The starting design was a 66-residue minibinder that laid two helices against Struthiocalcin-2, from Palaeognathae.

Target sequence: RERAGCAKGWIPFDGRCYGFFPQELSWRRAEGFCQRLGARTHLASIHSEEEHQAIVSMLASSQPYSDSEEEAGEEVWIGLHRPLGRRNWEWSDGTKLDYGSWYRDVFLRRRACVALEDTTDFATWDVELCSDRKPFICEYRT

Starting binder sequence: GKALRVFIKRVKKKIKKYKRLVKELTNDFKNGEISLTEFIIDLAEAPITLGKEVKADIKHFKKALQ

Predicted complex (target, then binder):
Amino acid sequence: RERAGCAKGWIPFDGRCYGFFPQELSWRRAEGFCQRLGARTHLASIHSEEEHQAIVSMLASSQPYSDSEEEAGEEVWIGLHRPLGRRNWEWSDGTKLDYGSWYRDVFLRRRACVALEDTTDFATWDVELCSDRKPFICEYRT
Amino acid sequence: GKALRVFIKRVKKKIKKYKRLVKELTNDFKNGEISLTEFIIDLAEAPITLGKEVKADIKHFKKALQ
Repeated sequence: RERAGCAKGWIPFDGRCYGFFPQELSWRRAEGFCQRLGARTHLASIHSEEEHQAIVSMLASSQPYSDSEEEAGEEVWIGLHRPLGRRNWEWSDGTKLDYGSWYRDVFLRRRACVALEDTTDFATWDVELCSDRKPFICEYRT
Repeated sequence: GKALRVFIKRVKKKIKKYKRLVKELTNDFKNGEISLTEFIIDLAEAPITLGKEVKADIKHFKKALQ
């Protein structure tokens, strides 16, 4: 039932488990959803290229089947944000910011929540309106 | 090809994001959550931010053509 110590439907990587949730929620509501799943569950943090690729692979297998004339997919929330009144980016799970894969030079102004970009097959990060409703990735440590 | 489709998709997303931001600012002002001064400043900054975001999309598009 469990795979490498992860709940059913979650993928393991390096002592962590990741789950994709297609429900479209604001960043804060998505973080709250993750936290309600478990005491140490948050929107996903990403700390290496290898971890990033594991998440990309999970998303590739999780995308809904689509007949649209454009590529299917939505941007996907991850746990990176800059809280009101803070200068620095923070992972919601409190882990260090030691890796990034930004789509563009960052213009760090007002909107301070971060999503994986579907237009780069989730290989890059970009800043989005925190109020936008998006699917998201939860993560917990085993 | 793909580079053009990605560029158009990203610009469409930015326009949608801009429209949503304007609506949110308007509602925040109507509900008394922000002042008139805050509303005017944020509304004036919104197209500047959009321009910067589209400029980044153009940069990526140009790079993809090289």

On binder helix 1, K9, R10 and K13 faced an acidic patch formed by target E75, E117, D118 and D126, while K17, R20 and L21 gathered around target L129. Helix 2 met target Y103, R104 and R110. All structures and outcomes described here were predicted by a model, and none was measured in an experiment.

Each step mutated the parent sequence, meaning the best binder so far. Residues belong to the binder unless marked as the target's.

## Step 1: Position 24

E24->H was computed to be unfavorable. The glutamate on helix 1 had hydrogen-bonded to target S131, whereas the histidine variant could not be placed reliably on the target. With no new contacts to explain the result, the cause was unclear, and the parent sequence stood.

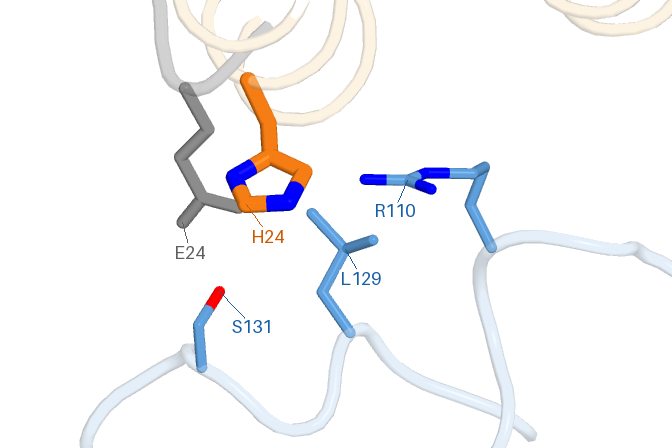
E24->H near target R110, L129 and S131, with the old side chain gray, the new one orange and target residues blue. These views use one predicted model apiece and draw its polar contacts as dashes; the discussion ignores those that don't recur across predictions.

## Step 2: Positions 27 and 60

Together, N27->K and H60->K were computed to be neutral and were not kept. Position 27 made no lasting contact either way, and K60 gave up the histidine's packing against target Y103. Elsewhere, K13 gained a salt bridge to target E117 as E53 lost one to target R104, so the changes may have balanced.

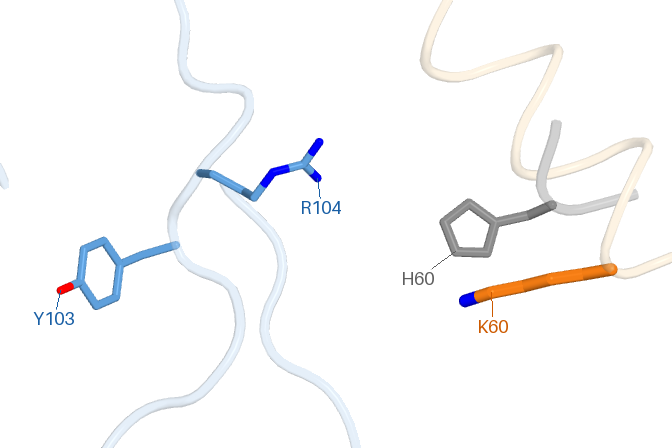
H60->K beside target Y103 and R104.

## Step 3: Positions 2 and 60

Pairing K2->R with H60->Y made no appreciable computed difference, leaving the parent sequence in place. Neither new side chain engaged the target steadily. The contact between position 60 and target Y103 again disappeared without evident cost, suggesting that it contributed little.

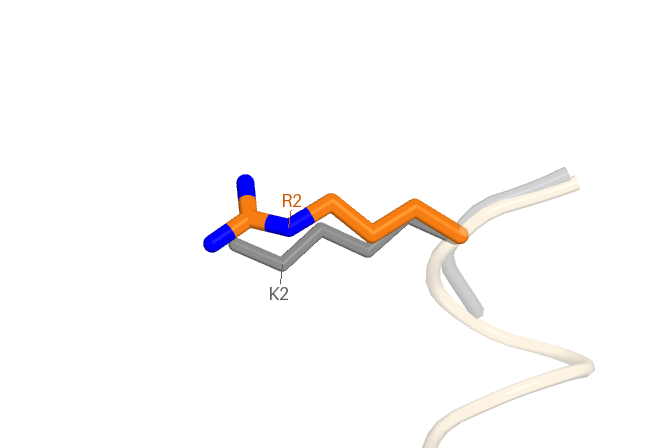
K2->R, with the old binder overlaid on the new pose and no target residue near enough to draw.

## Step 4: Positions 20 and 49

R20->Y with T49->K also came out neutral and was set aside. Y20 still lay against target L129 but exchanged arginine's salt bridge to target D132 for contact with target F107. Unlike the threonine, K49 reached target V106 and L108 and hydrogen-bonded to the backbone of target D105. The binder shifted, and K9 and K13 lost their bridges to target D118, perhaps offsetting these gains.

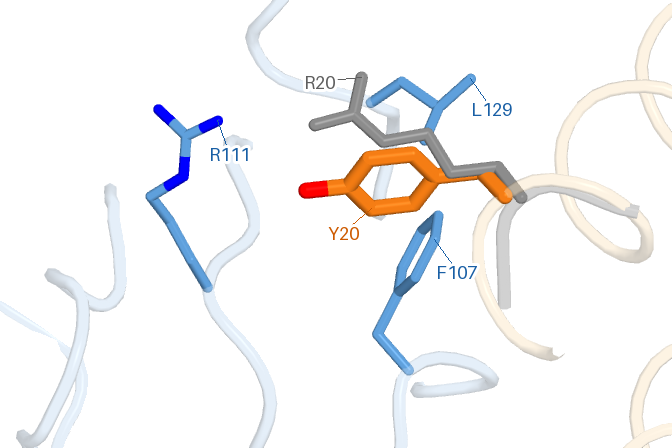
R20->Y among target F107, R111 and L129, with the old binder overlaid on the new pose.

## Step 5: Position 57

The mutation D57->Y was computed to be unfavorable and was dropped. The aspartate on helix 2 had hydrogen-bonded to target Y103, and no dependable pose emerged with tyrosine. A bulky ring may have been a poor substitute for a small, charged hydrogen-bond acceptor.

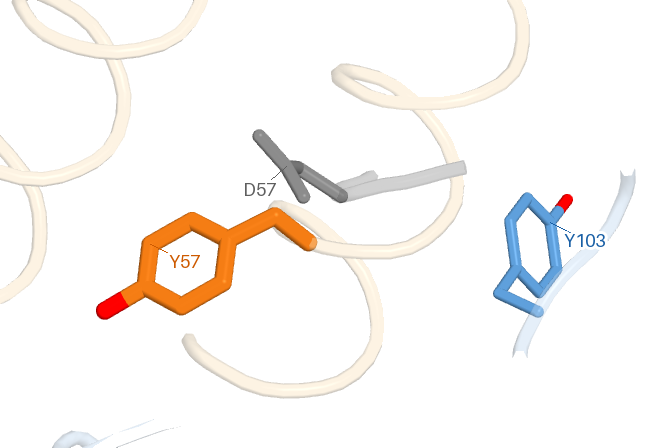
D57->Y next to target Y103.

## Step 6: Positions 24 and 52

For E24->R plus K52->V, the computed effect was neutral, so neither was carried forward. In place of the hydrogen bond to target S131, R24 formed salt bridges with the target's E24 and D132 and bonded to the backbone of target R133. V52 made a new contact with target R104. The binder moved and K9 lost target D118 and T119, apparently trading one set of contacts for a comparable one.

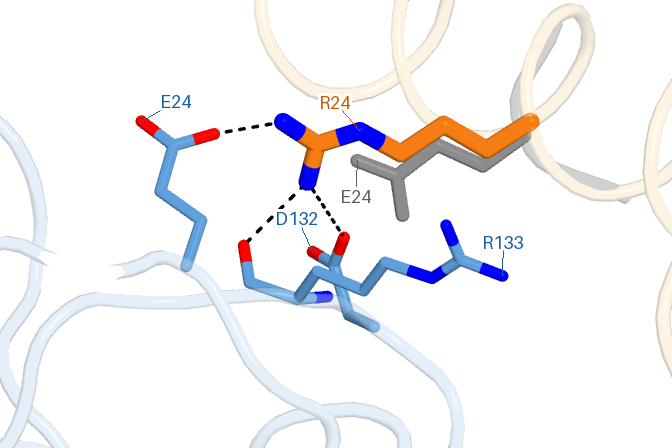
Binder E24->R with the target's E24, D132 and R133, the old binder overlaid on the new pose.

## Step 7: Positions 10 and 13

R10->M and K13->M were jointly computed to be unfavorable and were discarded. R10 had formed salt bridges with target E117 and D126, and K13 with target E75 and D118. The variant had no trustworthy pose. Methionine is long but uncharged, so the acidic patch probably needed positive partners, although the cost could not be divided between the mutations.

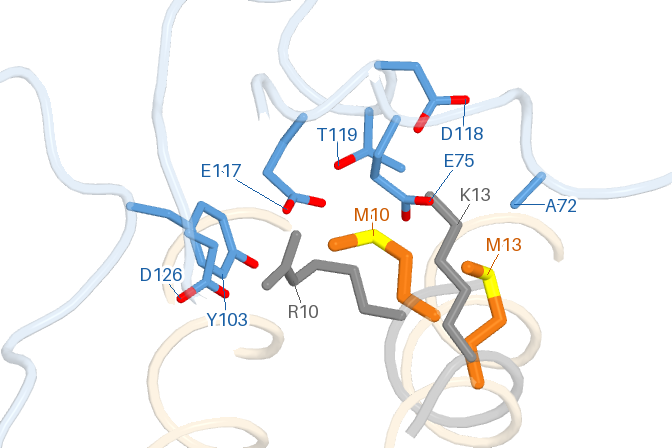
R10->M and K13->M amid target E75, Y103, E117, D118, T119 and D126.

## Step 8: Position 42

D42->E was computed to be favorable and entered the parent sequence. The aspartate had formed a salt bridge with target R110, which the longer glutamate only grazed, so the local contact did not explain the gain. Changes elsewhere may have helped: T49 settled against target F107 and K13 paired with target E117, although E53 lost its bridge to target R104.

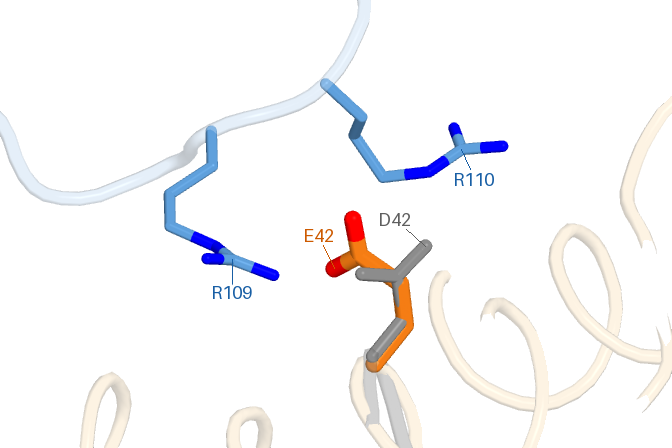
D42->E near target R109 and R110, with the old binder overlaid on the new pose.

## Step 9: Positions 57 and 59

Against this new parent sequence, D57->L with K59->R was computed to be unfavorable and was not retained. Leucine lost the hydrogen bond to target Y103 and merely brushed target T119, while position 59 had no stable contact before or after. The binder shifted, separating K9 from target D118. Position 57 seemed the likelier cause, though the pair could not establish that.

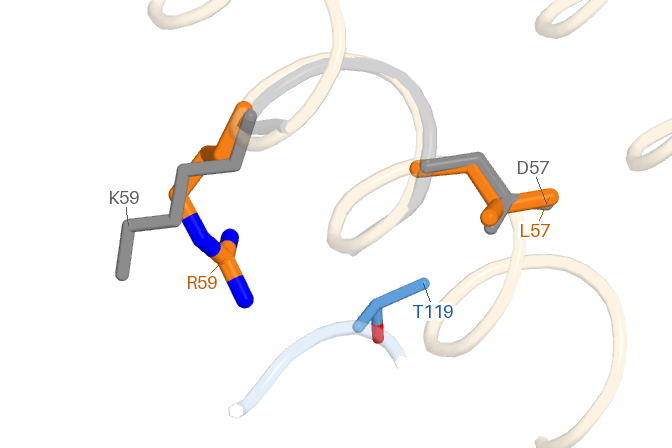
D57->L and K59->R with target T119, the old binder overlaid on the new pose.

## Step 10: Position 57

On its own, D57->I was computed to be unfavorable, and aspartate stayed. Isoleucine found no steady partner, and the binder again moved and lost the bridge from K9 to target D118. A hydrocarbon side chain cannot hydrogen-bond to target Y103, and that bond may have helped position helix 2.

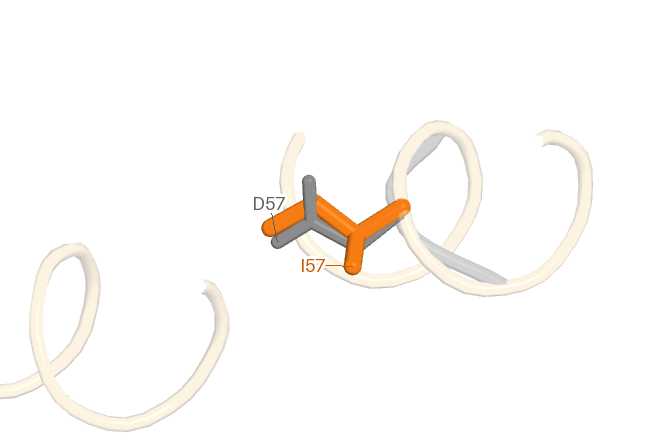
D57->I, with the old binder overlaid on the new pose and no target residue within drawing range.

## Step 11: Positions 10 and 24

The combination of R10->K and E24->I was computed to be strongly unfavorable and was rejected. Besides its salt bridges, R10 had hydrogen-bonded to target Y103 and T119, while E24 had bonded to target S131. The variant could not be positioned with confidence. Lysine keeps the charge but lacks arginine's broad, flat array of hydrogen-bond donors, and isoleucine is nonpolar, so either mutation could have been responsible.

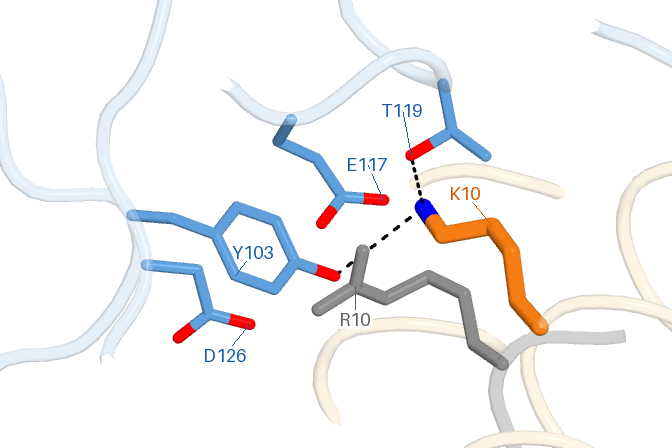
R10->K among target Y103, E117, T119 and D126.

## Step 12: Position 24

E24->G was computed to be strongly unfavorable, and the parent sequence held. Glycine removed the side chain that had reached target S131, and no reliable pose remained. It also tends to destabilize helices. Since histidine had fared poorly and arginine had been tolerated within a pair, this position may have preferred a long, charged, helix-friendly residue.

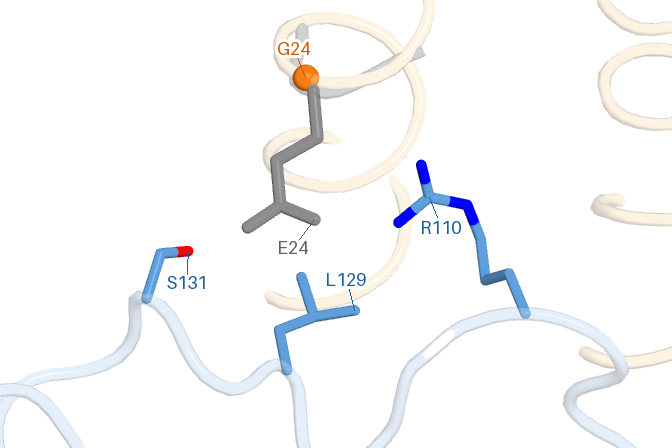
E24->G near target R110, L129 and S131, with the variant overlaid on the earlier design's pose.

## Step 13: Position 57

D57->Y, now made alongside E42, was computed to be strongly unfavorable and was again dropped. As before, replacing the aspartate that bonded to target Y103 left the binder's placement uncertain. Aromatic and aliphatic replacements had both lost ground, pointing to a preference for a compact polar group.

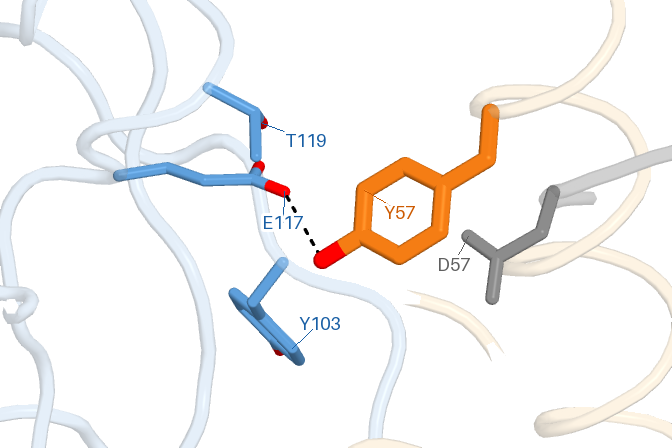
D57->Y with target Y103, E117 and T119.

## Step 14: Positions 25 and 59

L25->I together with K59->E was computed to be strongly favorable, and both joined the parent sequence. Isoleucine rested against target R110 as leucine had, and position 59 still lacked a steady partner. L21 gained contact with target L108, while E24 lost its hydrogen bond to target S131, which was thus apparently dispensable. These modest changes did not account for so large a gain, and neither mutation could be credited alone.

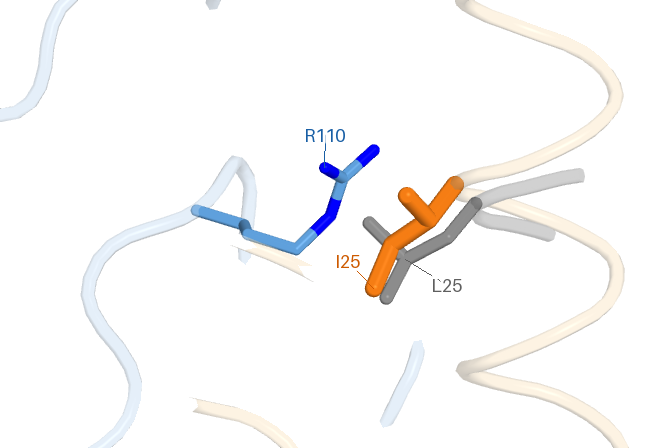
L25->I beside target R110.

## Step 15: Position 14

The charge reversal K14->D was computed to be favorable and was carried forward. Lysine had placed a positive charge close to target R104, whereas aspartate formed a salt bridge with it. E53 also regained its bridge to that arginine. Turning repulsion into attraction was the likely benefit, even though K17 now lay near target R104.

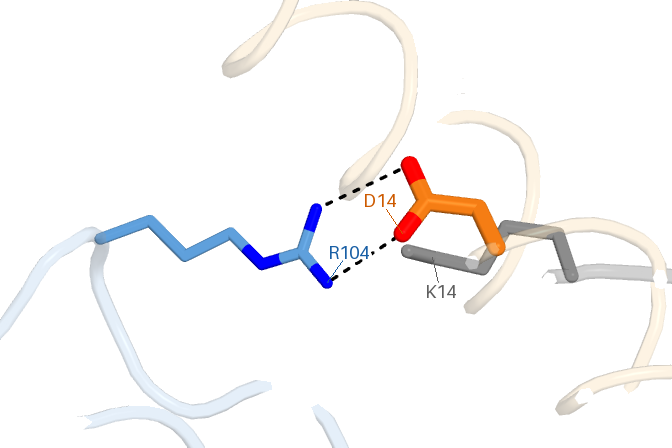
K14->D beside target R104.

## Step 16: Positions 17 and 25

Introducing K17->Y and I25->W was computed to be strongly unfavorable, and neither was kept. Y17 retained contact with target L129 and added target L108, but lost lysine's hydrogen bond to the backbone of target V127. W25 still touched target R110, yet salt bridges from E42 to target R110 and from D28 to target R111 disappeared. The larger rings may have cost more in polar contacts than they returned in packing.

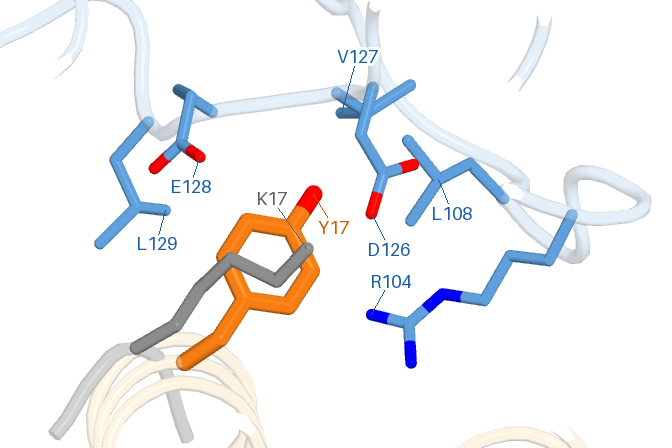
K17->Y among target R104, L108, V127 and L129.

## Step 17: Position 13

K13->Y was computed to be unfavorable, so lysine remained. It had formed salt bridges with target E75, E117 and D118. Tyrosine instead hydrogen-bonded to target E75, E128, D132 and K134, while farther along the helix E24 lost bridges to target R110 and R111. The neutral side chain's contacts apparently could not replace a positive charge at the acidic patch.

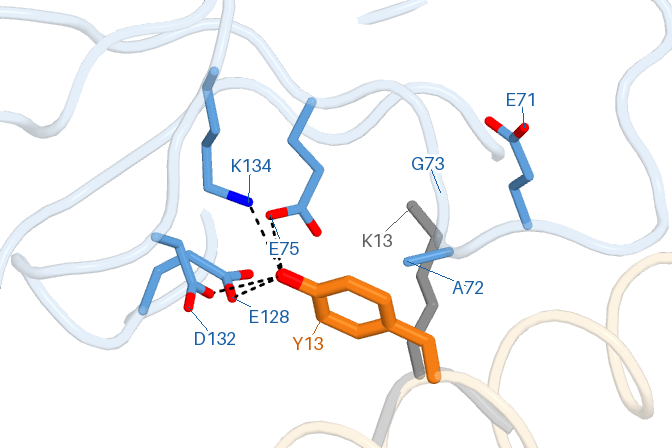
K13->Y among target A72, E75, E128, D132 and K134.

## Step 18: Position 9

Trimming a side chain with K9->A was computed to be neutral, and the parent sequence was unchanged. Alanine gave up the salt bridge to target D118 and the contact with target T119. K9 therefore seemed less important than it looked, perhaps because K13 also paired with target D118.

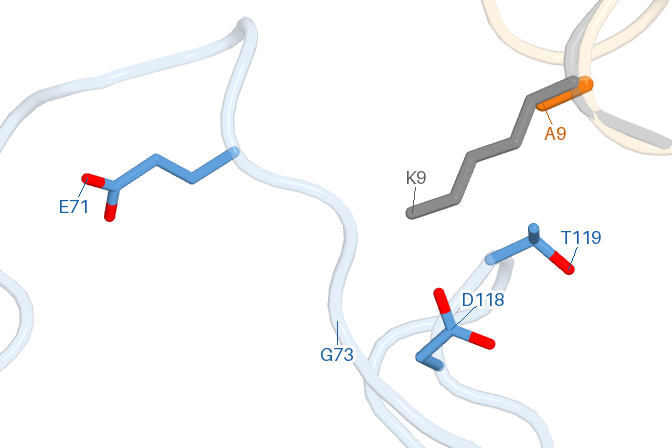
K9->A near target E71, G73, D118 and T119.

## The resulting design

The best design came from step 15 and carried K14->D, L25->I, D42->E and K59->E. Relative to the start, this set was computed to be strongly favorable, with a confidently predicted interface.

Final binder sequence: GKALRVFIKRVKKDIKKYKRLVKEITNDFKNGEISLTEFIIELAEAPITLGKEVKADIEHFKKALQ

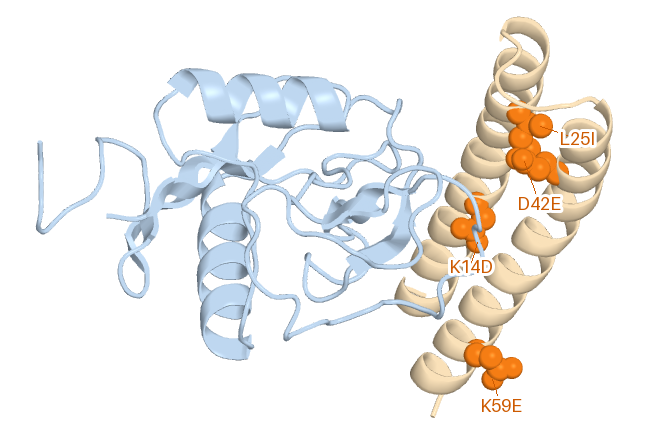
The whole final complex, with the target pale blue, the binder pale orange and side chains that differ from the start as orange spheres.

Overall, the predictions favored a binder whose charges matched the target patch by patch. Arginine at 10 and lysine at 13 suited target E75, E117, D118 and D126. Acidic residues at 14, 53 and 57 surrounded target R104, with aspartate at 57 also bonding to target Y103. Further acids at 24, 28 and 42 met the target's R110 and R111 pair. Between these regions, K17 bonded to the backbone of target V127, L21 covered target L108 and L129, and helix 2 leaned on target F107. I25 and E59 were favored as a pair, while positions 9 and 60 tolerated change.

The predictions argued against neutralizing positions 10 and 13, placing a positive charge at 14, putting glycine or histidine at 24, using hydrophobic or aromatic residues at 57, or adding large rings at 17 and 25 together.